User: The target is the bacterial small ribosomal subunit protein uS7: MPRKGPVPRREVLPDPIYNSRLASRFVNRLMYDGKKGVAEKIFYGALENLSEKTGEEPLRAFERALDNVKPQFEVKARRVGGATYQVPMEVRSDRQISLSIRWLITYARSRGEKGMVNKLAAEFLDAFNNRGGAVKKKEDTHRMAEANKAFAHYRW

The starting design is a 92-residue minibinder: SSYRPMTPEQEALLREVMRNLREELEAQLREGYNPEKVRMHMGTIAAILALAIERGEMTAEEIRAAMRRRIRKARRHLREEMARERRRRGLQ

Co-folded model of the target and the binder:
Amino acid sequence: MPRKGPVPRREVLPDPIYNSRLASRFVNRLMYDGKKGVAEKIFYGALENLSEKTGEEPLRAFERALDNVKPQFEVKARRVGGATYQVPMEVRSDRQISLSIRWLITYARSRGEKGMVNKLAAEFLDAFNNRGGAVKKKEDTHRMAEANKAFAHYRW
Amino acid sequence: SSYRPMTPEQEALLREVMRNLREELEAQLREGYNPEKVRMHMGTIAAILALAIERGEMTAEEIRAAMRRRIRKARRHLREEMARERRRRGLQ
């Protein structure tokens, strides 16, 4: 049967340098206006800077930075009868990756360094060292979830 | 956990808030409010205030005032929810 809708969502192809699907996912989310070549230059340039400063292989350093940003728990807002509740939830593995990529890009873009390569490299380095805006976002998310969770199973 | 350590003062304030919310939860349960709703309201307040304490932008007095305001608001919602539930069941 011929396909009629958009191409089904599938696993991304591994990136051409590290043969990593994770790297490809990052580049796809970093991409602006379909300019993949620009996104690749930024990403690979940032990885080279990260590797130089950490002494680690580029992909391994990137994976550590991303792991430090992955949230295990979050709160989800639910509206019931005019009230908004914060409900603690475990974060599925695929969503952990998606959130970590989103936060790294978001907080890199808000940085003051000159040029996107430098912004992203600095955010990666901070995340590698368990610091920076993306890690702070993860920590805030966990703080809210943990405090809420103390009441989820309270017994009287 | 990967959380940055709080100062002793922040930890003490957080413990005070969590204790007060547990006591309030117990009071609300004794007053007959729906247990699931009570837990959700108190958990929401706990999440909000824990973040506020960690950020250090509010004094302890401001945190305590915010806690009292949020508890009053939660009690209004709980009363309204109970009243709606009684009408739905036909209870008086």
């Amino acid at each position: 049967m011929p396909r009629k809708g958009p191409v089904p969502r599938r696993e991304v192809l591994p990136d051409p340098i590290y043969n990593s699907r994770l790297a490809s996912r990052f580049v796809n989310r970093l991409m602006y206006d379909g300019k993949k070549g620009v996104a690749e230059k930024i990403f690979y340039g940032a990885l080279e800077n990260l590797s130089e400063k950490t002494g680690e292989e580029p992909l391994r350093a990137f994976e550590r930075a991303l792991d430090n940003v992955k949230p295990q728990f979050e709160v989800k807002a639910r509206r019931v009868g005019g009230a908004t509740y914060q409900v603690p939830m475990e974060v599925r593995s695929d969503r952990q990756i998606s959130l970590s990529i989103r936060w790294l890009i978001t907080y890199a873009r808000s940085r003051g360094e000159k040029g996107m390569v430098n912004k992203l490299a600095a955010e990666f380095l901070d995340a590698f060292n368990n610091r920076g805006g993306a890690v702070k976002k993860k920590e805030d998310t966990h703080r809210m979830a943990e405090a809420n969770k103390a009441f989820a199973h309270y017994r009287w | 956990s990967s959380y940055r350590p709080m100062t002793p003062e922040q930890e003490a304030l957080l413990r005070e808030v969590m204790r007060n919310l547990r006591e309030e939860l117990e009071a609300q349960l004794r007053e007959g409010y729906n247990p699931e709703k009570v837990r959700m309201h108190m958990g929401t307040i706990a999440a909000i205030l824990a973040l506020a304490i960690e950020r250090g932008e509010m004094t302890a007095e401001e945190i305590r005032a915010a806690m009292r305001r949020r508890i009053r608001k939660a009690r209004r919602h709980l009363r309204e929810e109970m009243a709606r539930e009684r009408r739905r069941r036909g209870l008086q």

What is the site like?

Advisor: It centres on a target helix spanning K136 to A152, the following loop with H153, Y154 and W156, and strand residues including A83 to Q86. Every structure and binding outcome here is computed, and nothing is measured. The starting design, our first incumbent, has no reliable bound pose.

User: Binder L51, in helix 2, has no assignable contacts. Is the L51Y variant expected to keep, gain or lose binding?

Advisor: Likely to lose binding. The pose stays uncertain, so contacts cannot explain why.

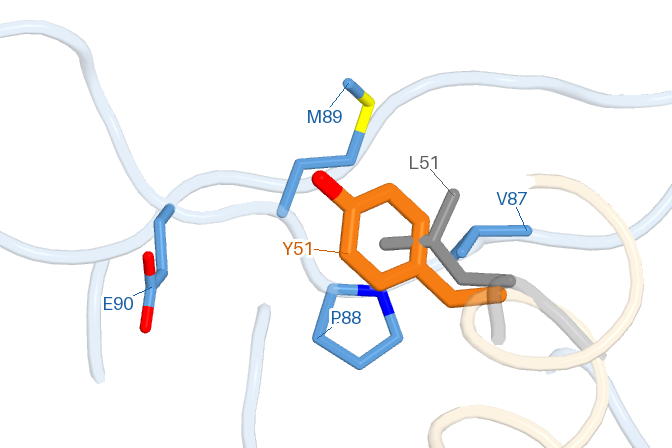
L51Y near target V87, P88, M89 and E90, with the old binder laid onto the new pose, the old side chain gray, the new one orange and target residues blue. Dashes in these pictures mark polar contacts in a single prediction; the text follows the consensus of the predictions, so the two can differ.

User: Binder R39, in helix 2, also lacks defined partners. In which direction does R39L push binding?

Advisor: Downward, by prediction, again with no dependable pose to interpret.

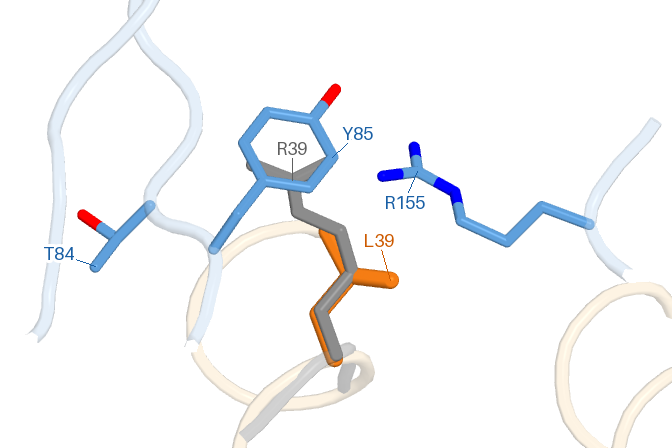
R39L near target T84, Y85 and R155, with the old binder laid onto the new pose.

User: Binder A47, in helix 2, has no established contacts either. Does A47G bind less or more avidly than the incumbent?

Advisor: More avidly, as modelled, and it becomes the incumbent. A defined pose appears, with G47 grazing target M144, A147 and N148. Removing the methyl group probably lets the two helices approach closely.

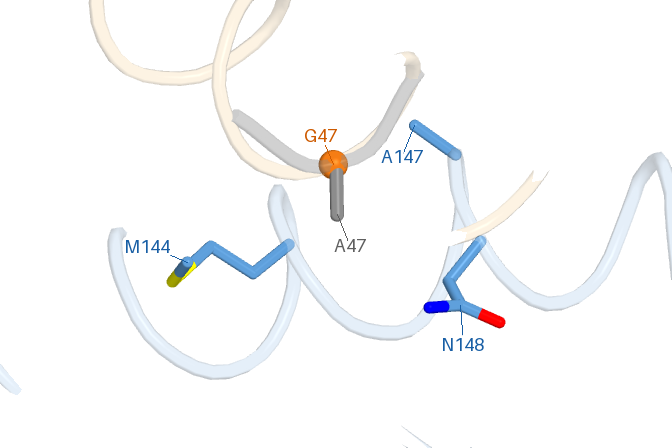
A47G with target M144, A147 and N148.

User: Binder L21, in helix 1, rests against target F151. Should L21F keep, gain or lose binding?

Advisor: It is predicted to lose a great deal, and the pose becomes uncertain. The larger ring may crowd F151.

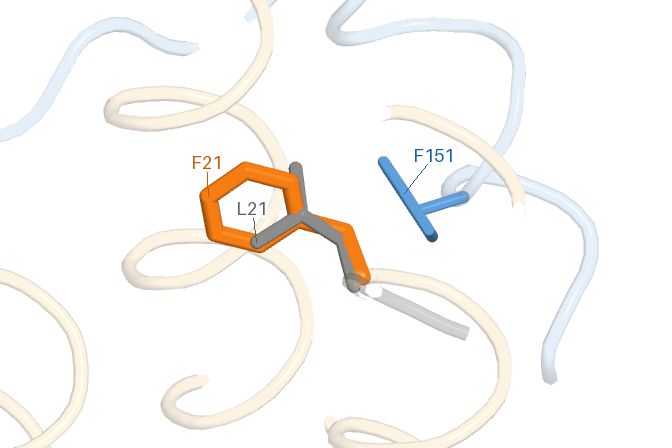
L21F with target F151.

User: Binder H77, in helix 3, touches target A83. Which way does H77S push binding?

Advisor: Sharply downward in the prediction, leaving no reliable pose. Serine may be too short to reach the target strand.

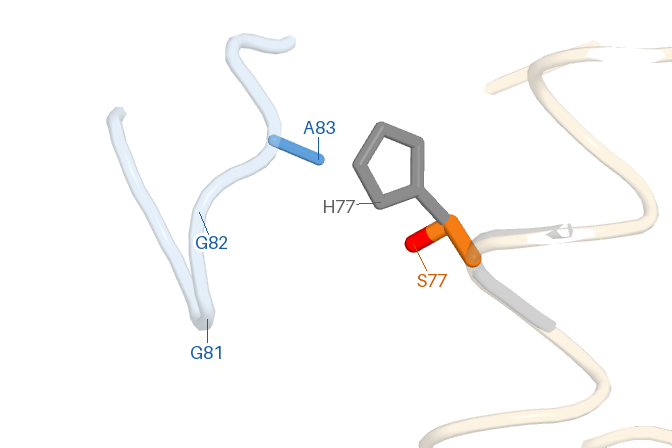
H77S laid onto the earlier pose, with target G81, G82 and A83.

User: Binder L25, in helix 1, meets target F151 and Y154. Does L25S bind less or more avidly?

Advisor: Far less avidly, as computed, with no settled placement. A small polar side chain probably cannot replace leucine's hydrophobic cover for those rings.

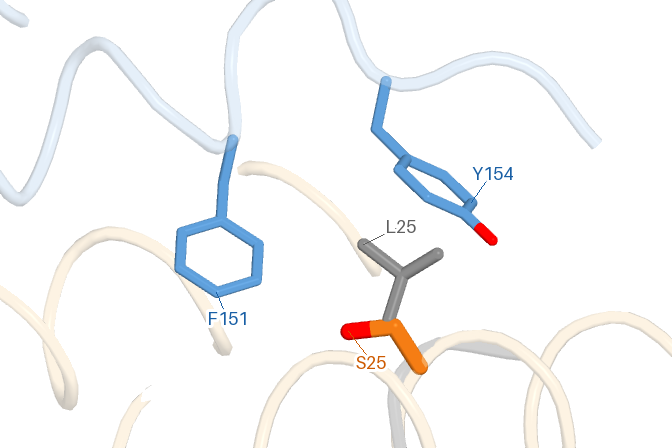
L25S laid onto the earlier pose, with target F151 and Y154.

User: Binder A50, in helix 2, lies against target R143. Is A50L expected to keep, gain or lose binding?

Advisor: Expected to lose heavily, and the pose is no longer clear. Leucine's bulk may hold the helices apart.

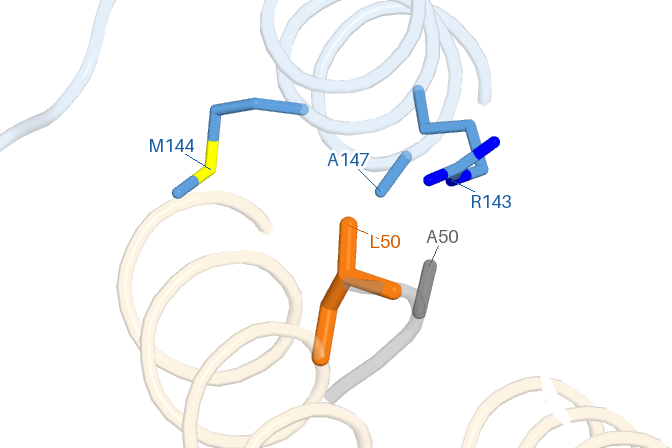
A50L with target R143, M144 and A147.

User: Binder R55, in helix 2, forms a salt bridge with target D140 but sits near the like-charged K136. Where does R55Y push binding?

Advisor: Steeply downward, by prediction, without a trustworthy pose. Losing the salt bridge plausibly outweighs any relief from repulsion.

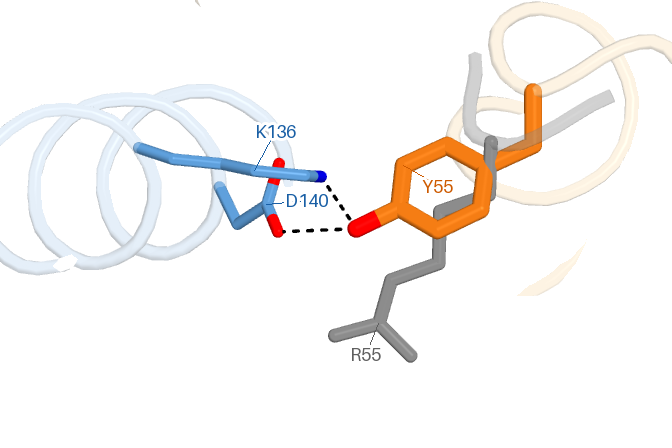
R55Y with target K136 and D140.

User: Binder M42, in helix 2, contacts target F151. Is M42F a less or more avid binder?

Advisor: Less avid, as modelled, and its placement is uncertain. A rigid ring may not fit where methionine does.

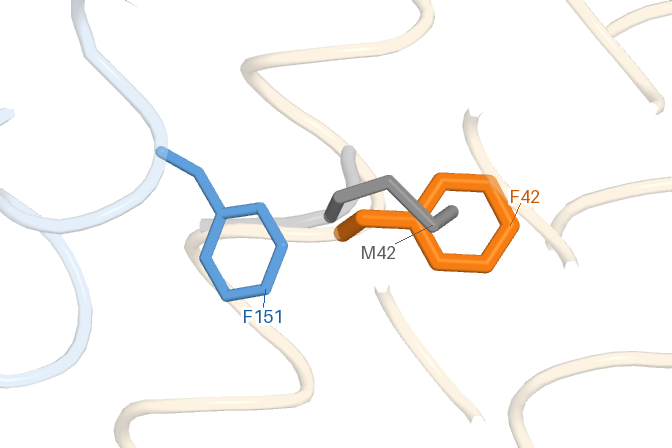
M42F with target F151.

User: Binder E54, in helix 2, lies against target R143 and forms a salt bridge with it, close to the like-charged D140. Does E54F keep, gain or lose binding?

Advisor: It is predicted to gain greatly, making A47G+E54F the incumbent. F54 covers target D140 and R143, although binder A50 loses its R143 contact. Added packing and the removal of repulsion probably more than repay the lost salt bridge.

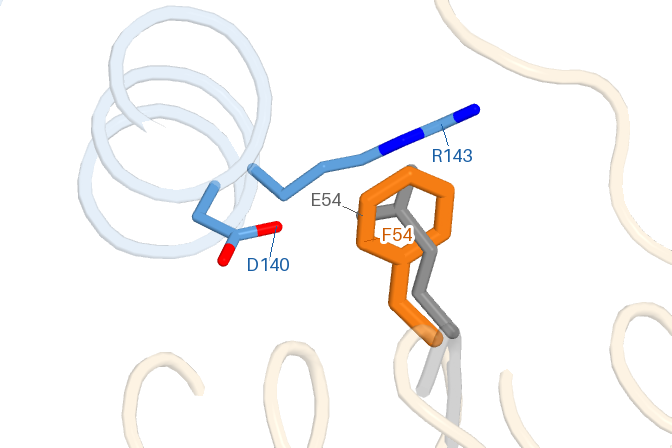
E54F with target D140 and R143.

User: Binder L14, in helix 1, makes no consistent target contact. In which direction does L14Y move binding?

Advisor: Upward, as computed, so A47G+E54F+L14Y is the incumbent. Y14 reaches target A147, and binder R39 gains contact with target H153. The longer side chain seems to close a gap.

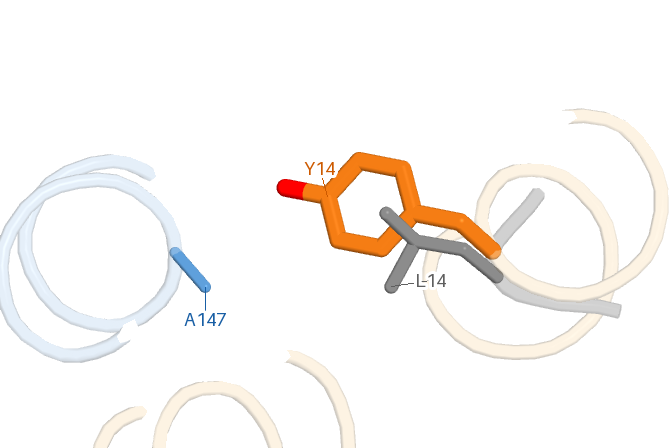
L14Y with target A147.

User: Binder G43, in helix 2, hydrogen-bonds through its backbone to target N148. Does G43R bind less or more avidly?

Advisor: Far less avidly in the prediction, with no dependable pose. Such a close backbone approach probably leaves no room for arginine.

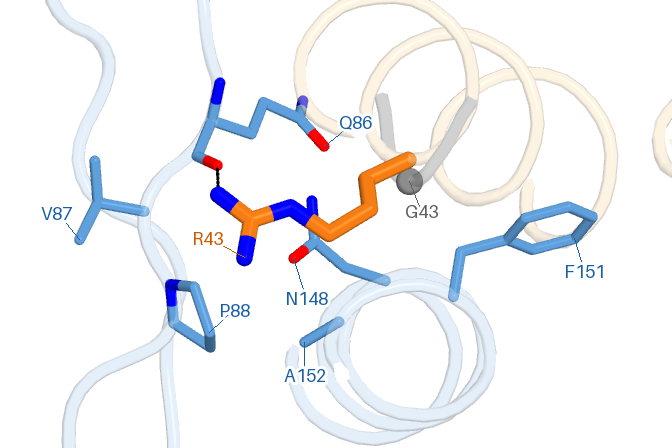
G43R with target Q86, V87, P88, N148, F151 and A152.

User: Binder M42 still contacts target F151. Should M42I keep, gain or lose binding?

Advisor: It is expected to keep it, and the incumbent stays. I42 also meets F151, though binder R39 loses contact with target H153. Given M42F, this position seems to prefer a non-aromatic hydrophobic side chain.

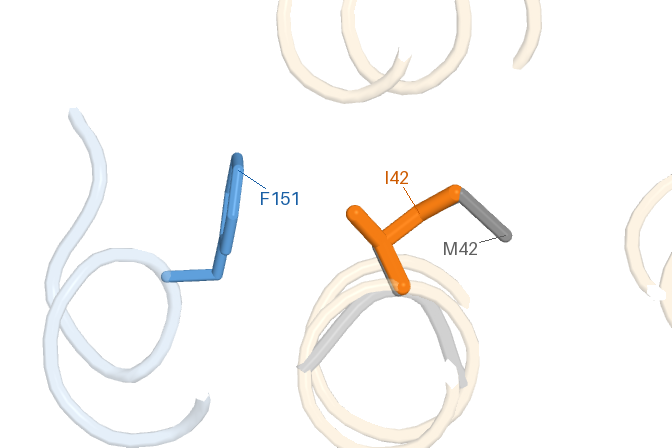
M42I with target F151.

User: Binder T44, in helix 2, touches target Q86 and hydrogen-bonds to its backbone. Which way does T44Y push binding?

Advisor: Downward, as modelled. Y44 still touches Q86, but that hydrogen bond disappears, as does the one from binder G43 to target N148. Tyrosine's hydroxyl probably sits too far out to substitute for threonine's.

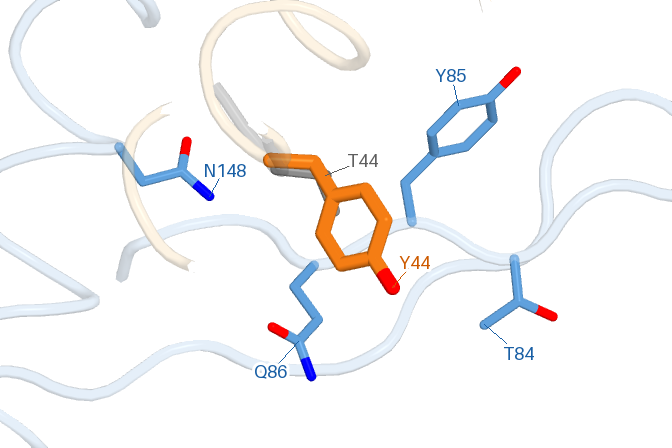
T44Y with target T84, Y85, Q86 and N148.

User: Binder G47 only brushes target M144, A147 and N148. Does G47V bind less or more avidly?

Advisor: Far less avidly, by prediction. V47 presses against target Q86, M144 and N148, while binder R39 loses target H153. Valine touches more, but, like alanine, it probably props the helices apart.

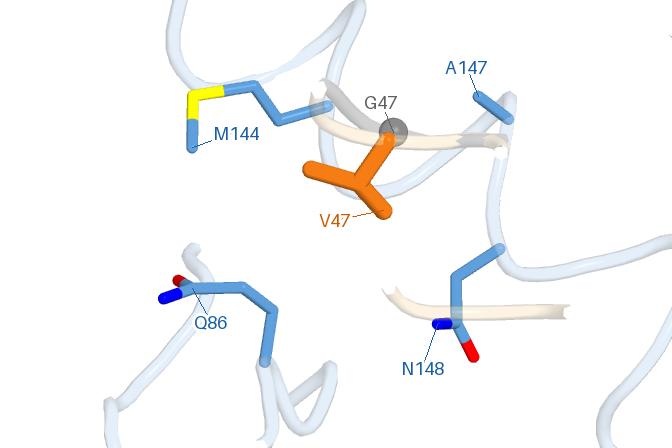
G47V with target Q86, M144, A147 and N148.

User: Binder I48, in helix 2, lightly contacts target Q86 and M144. Is I48E expected to keep, gain or lose binding?

Advisor: Expected to keep it, and the mutation is not carried forward. E48 meets Q86 and hydrogen-bonds to it, binder S2 hydrogen-bonds to target K138, and binder Y3 touches target E146. The cost of desolvating glutamate may cancel these additions.

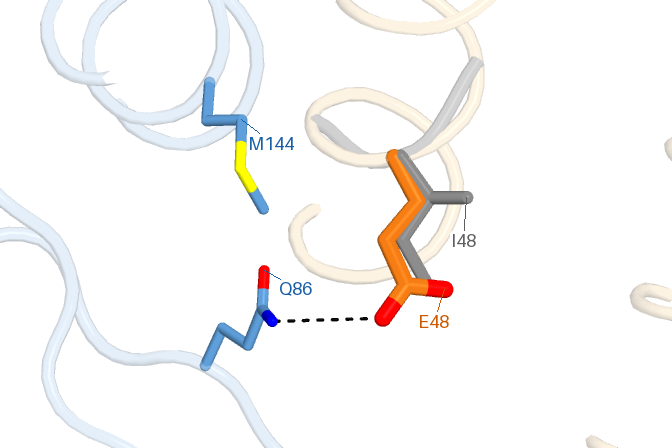
I48E with target Q86 and M144.

User: Binder R39 now lies along target F151, H153 and Y154 and hydrogen-bonds to the A152 backbone. In which direction does R39K push binding?

Advisor: Nowhere; predicted binding stays about level, and the incumbent remains. K39 instead hydrogen-bonds to the target Y154 backbone. Since leucine fares worse in the starting design, a long, positive hydrogen-bond donor may be what matters.

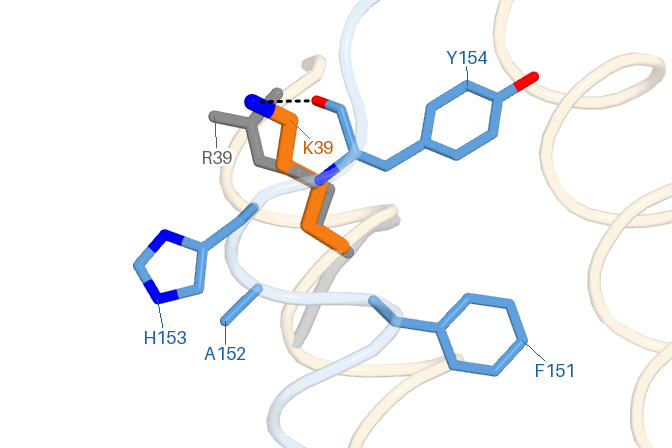
R39K with target F151, A152, H153 and Y154.

User: Which design ranks highest overall?

Advisor: A47G+E54F+L14Y, with a confidently modelled interface and far better predicted binding than the start. Its sequence is: SSYRPMTPEQEALYREVMRNLREELEAQLREGYNPEKVRMHMGTIAGILALAIFRGEMTAEEIRAAMRRRIRKARRHLREEMARERRRRGLQ

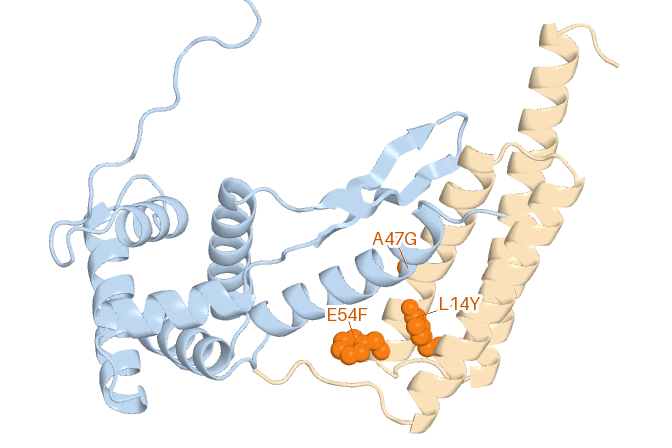
The whole final complex, with the target pale blue, the binder pale orange and the side chains that differ from the start as orange spheres.

User: What does this target want from a binder?

Advisor: The predictions favor binder helix 2 lying close against the target helix, with glycine at 43 and 47, a small residue at 50, and T44 hydrogen-bonding to the target Q86 backbone. Around target F151 and Y154, they favor leucine at binder 21 and 25, methionine or isoleucine at 42, and arginine or lysine at 39.

Aromatic rings suit binder 14, reaching target A147, and binder 54, covering target R143. Binder R55 supplies a positive partner for target D140, and binder H77 reaches target A83. The changes to avoid are added bulk at binder 43, 44, 47 and 50, aromatic rings at 21, 42 and 55 and perhaps 51, and shortening 25 or 77 to serine.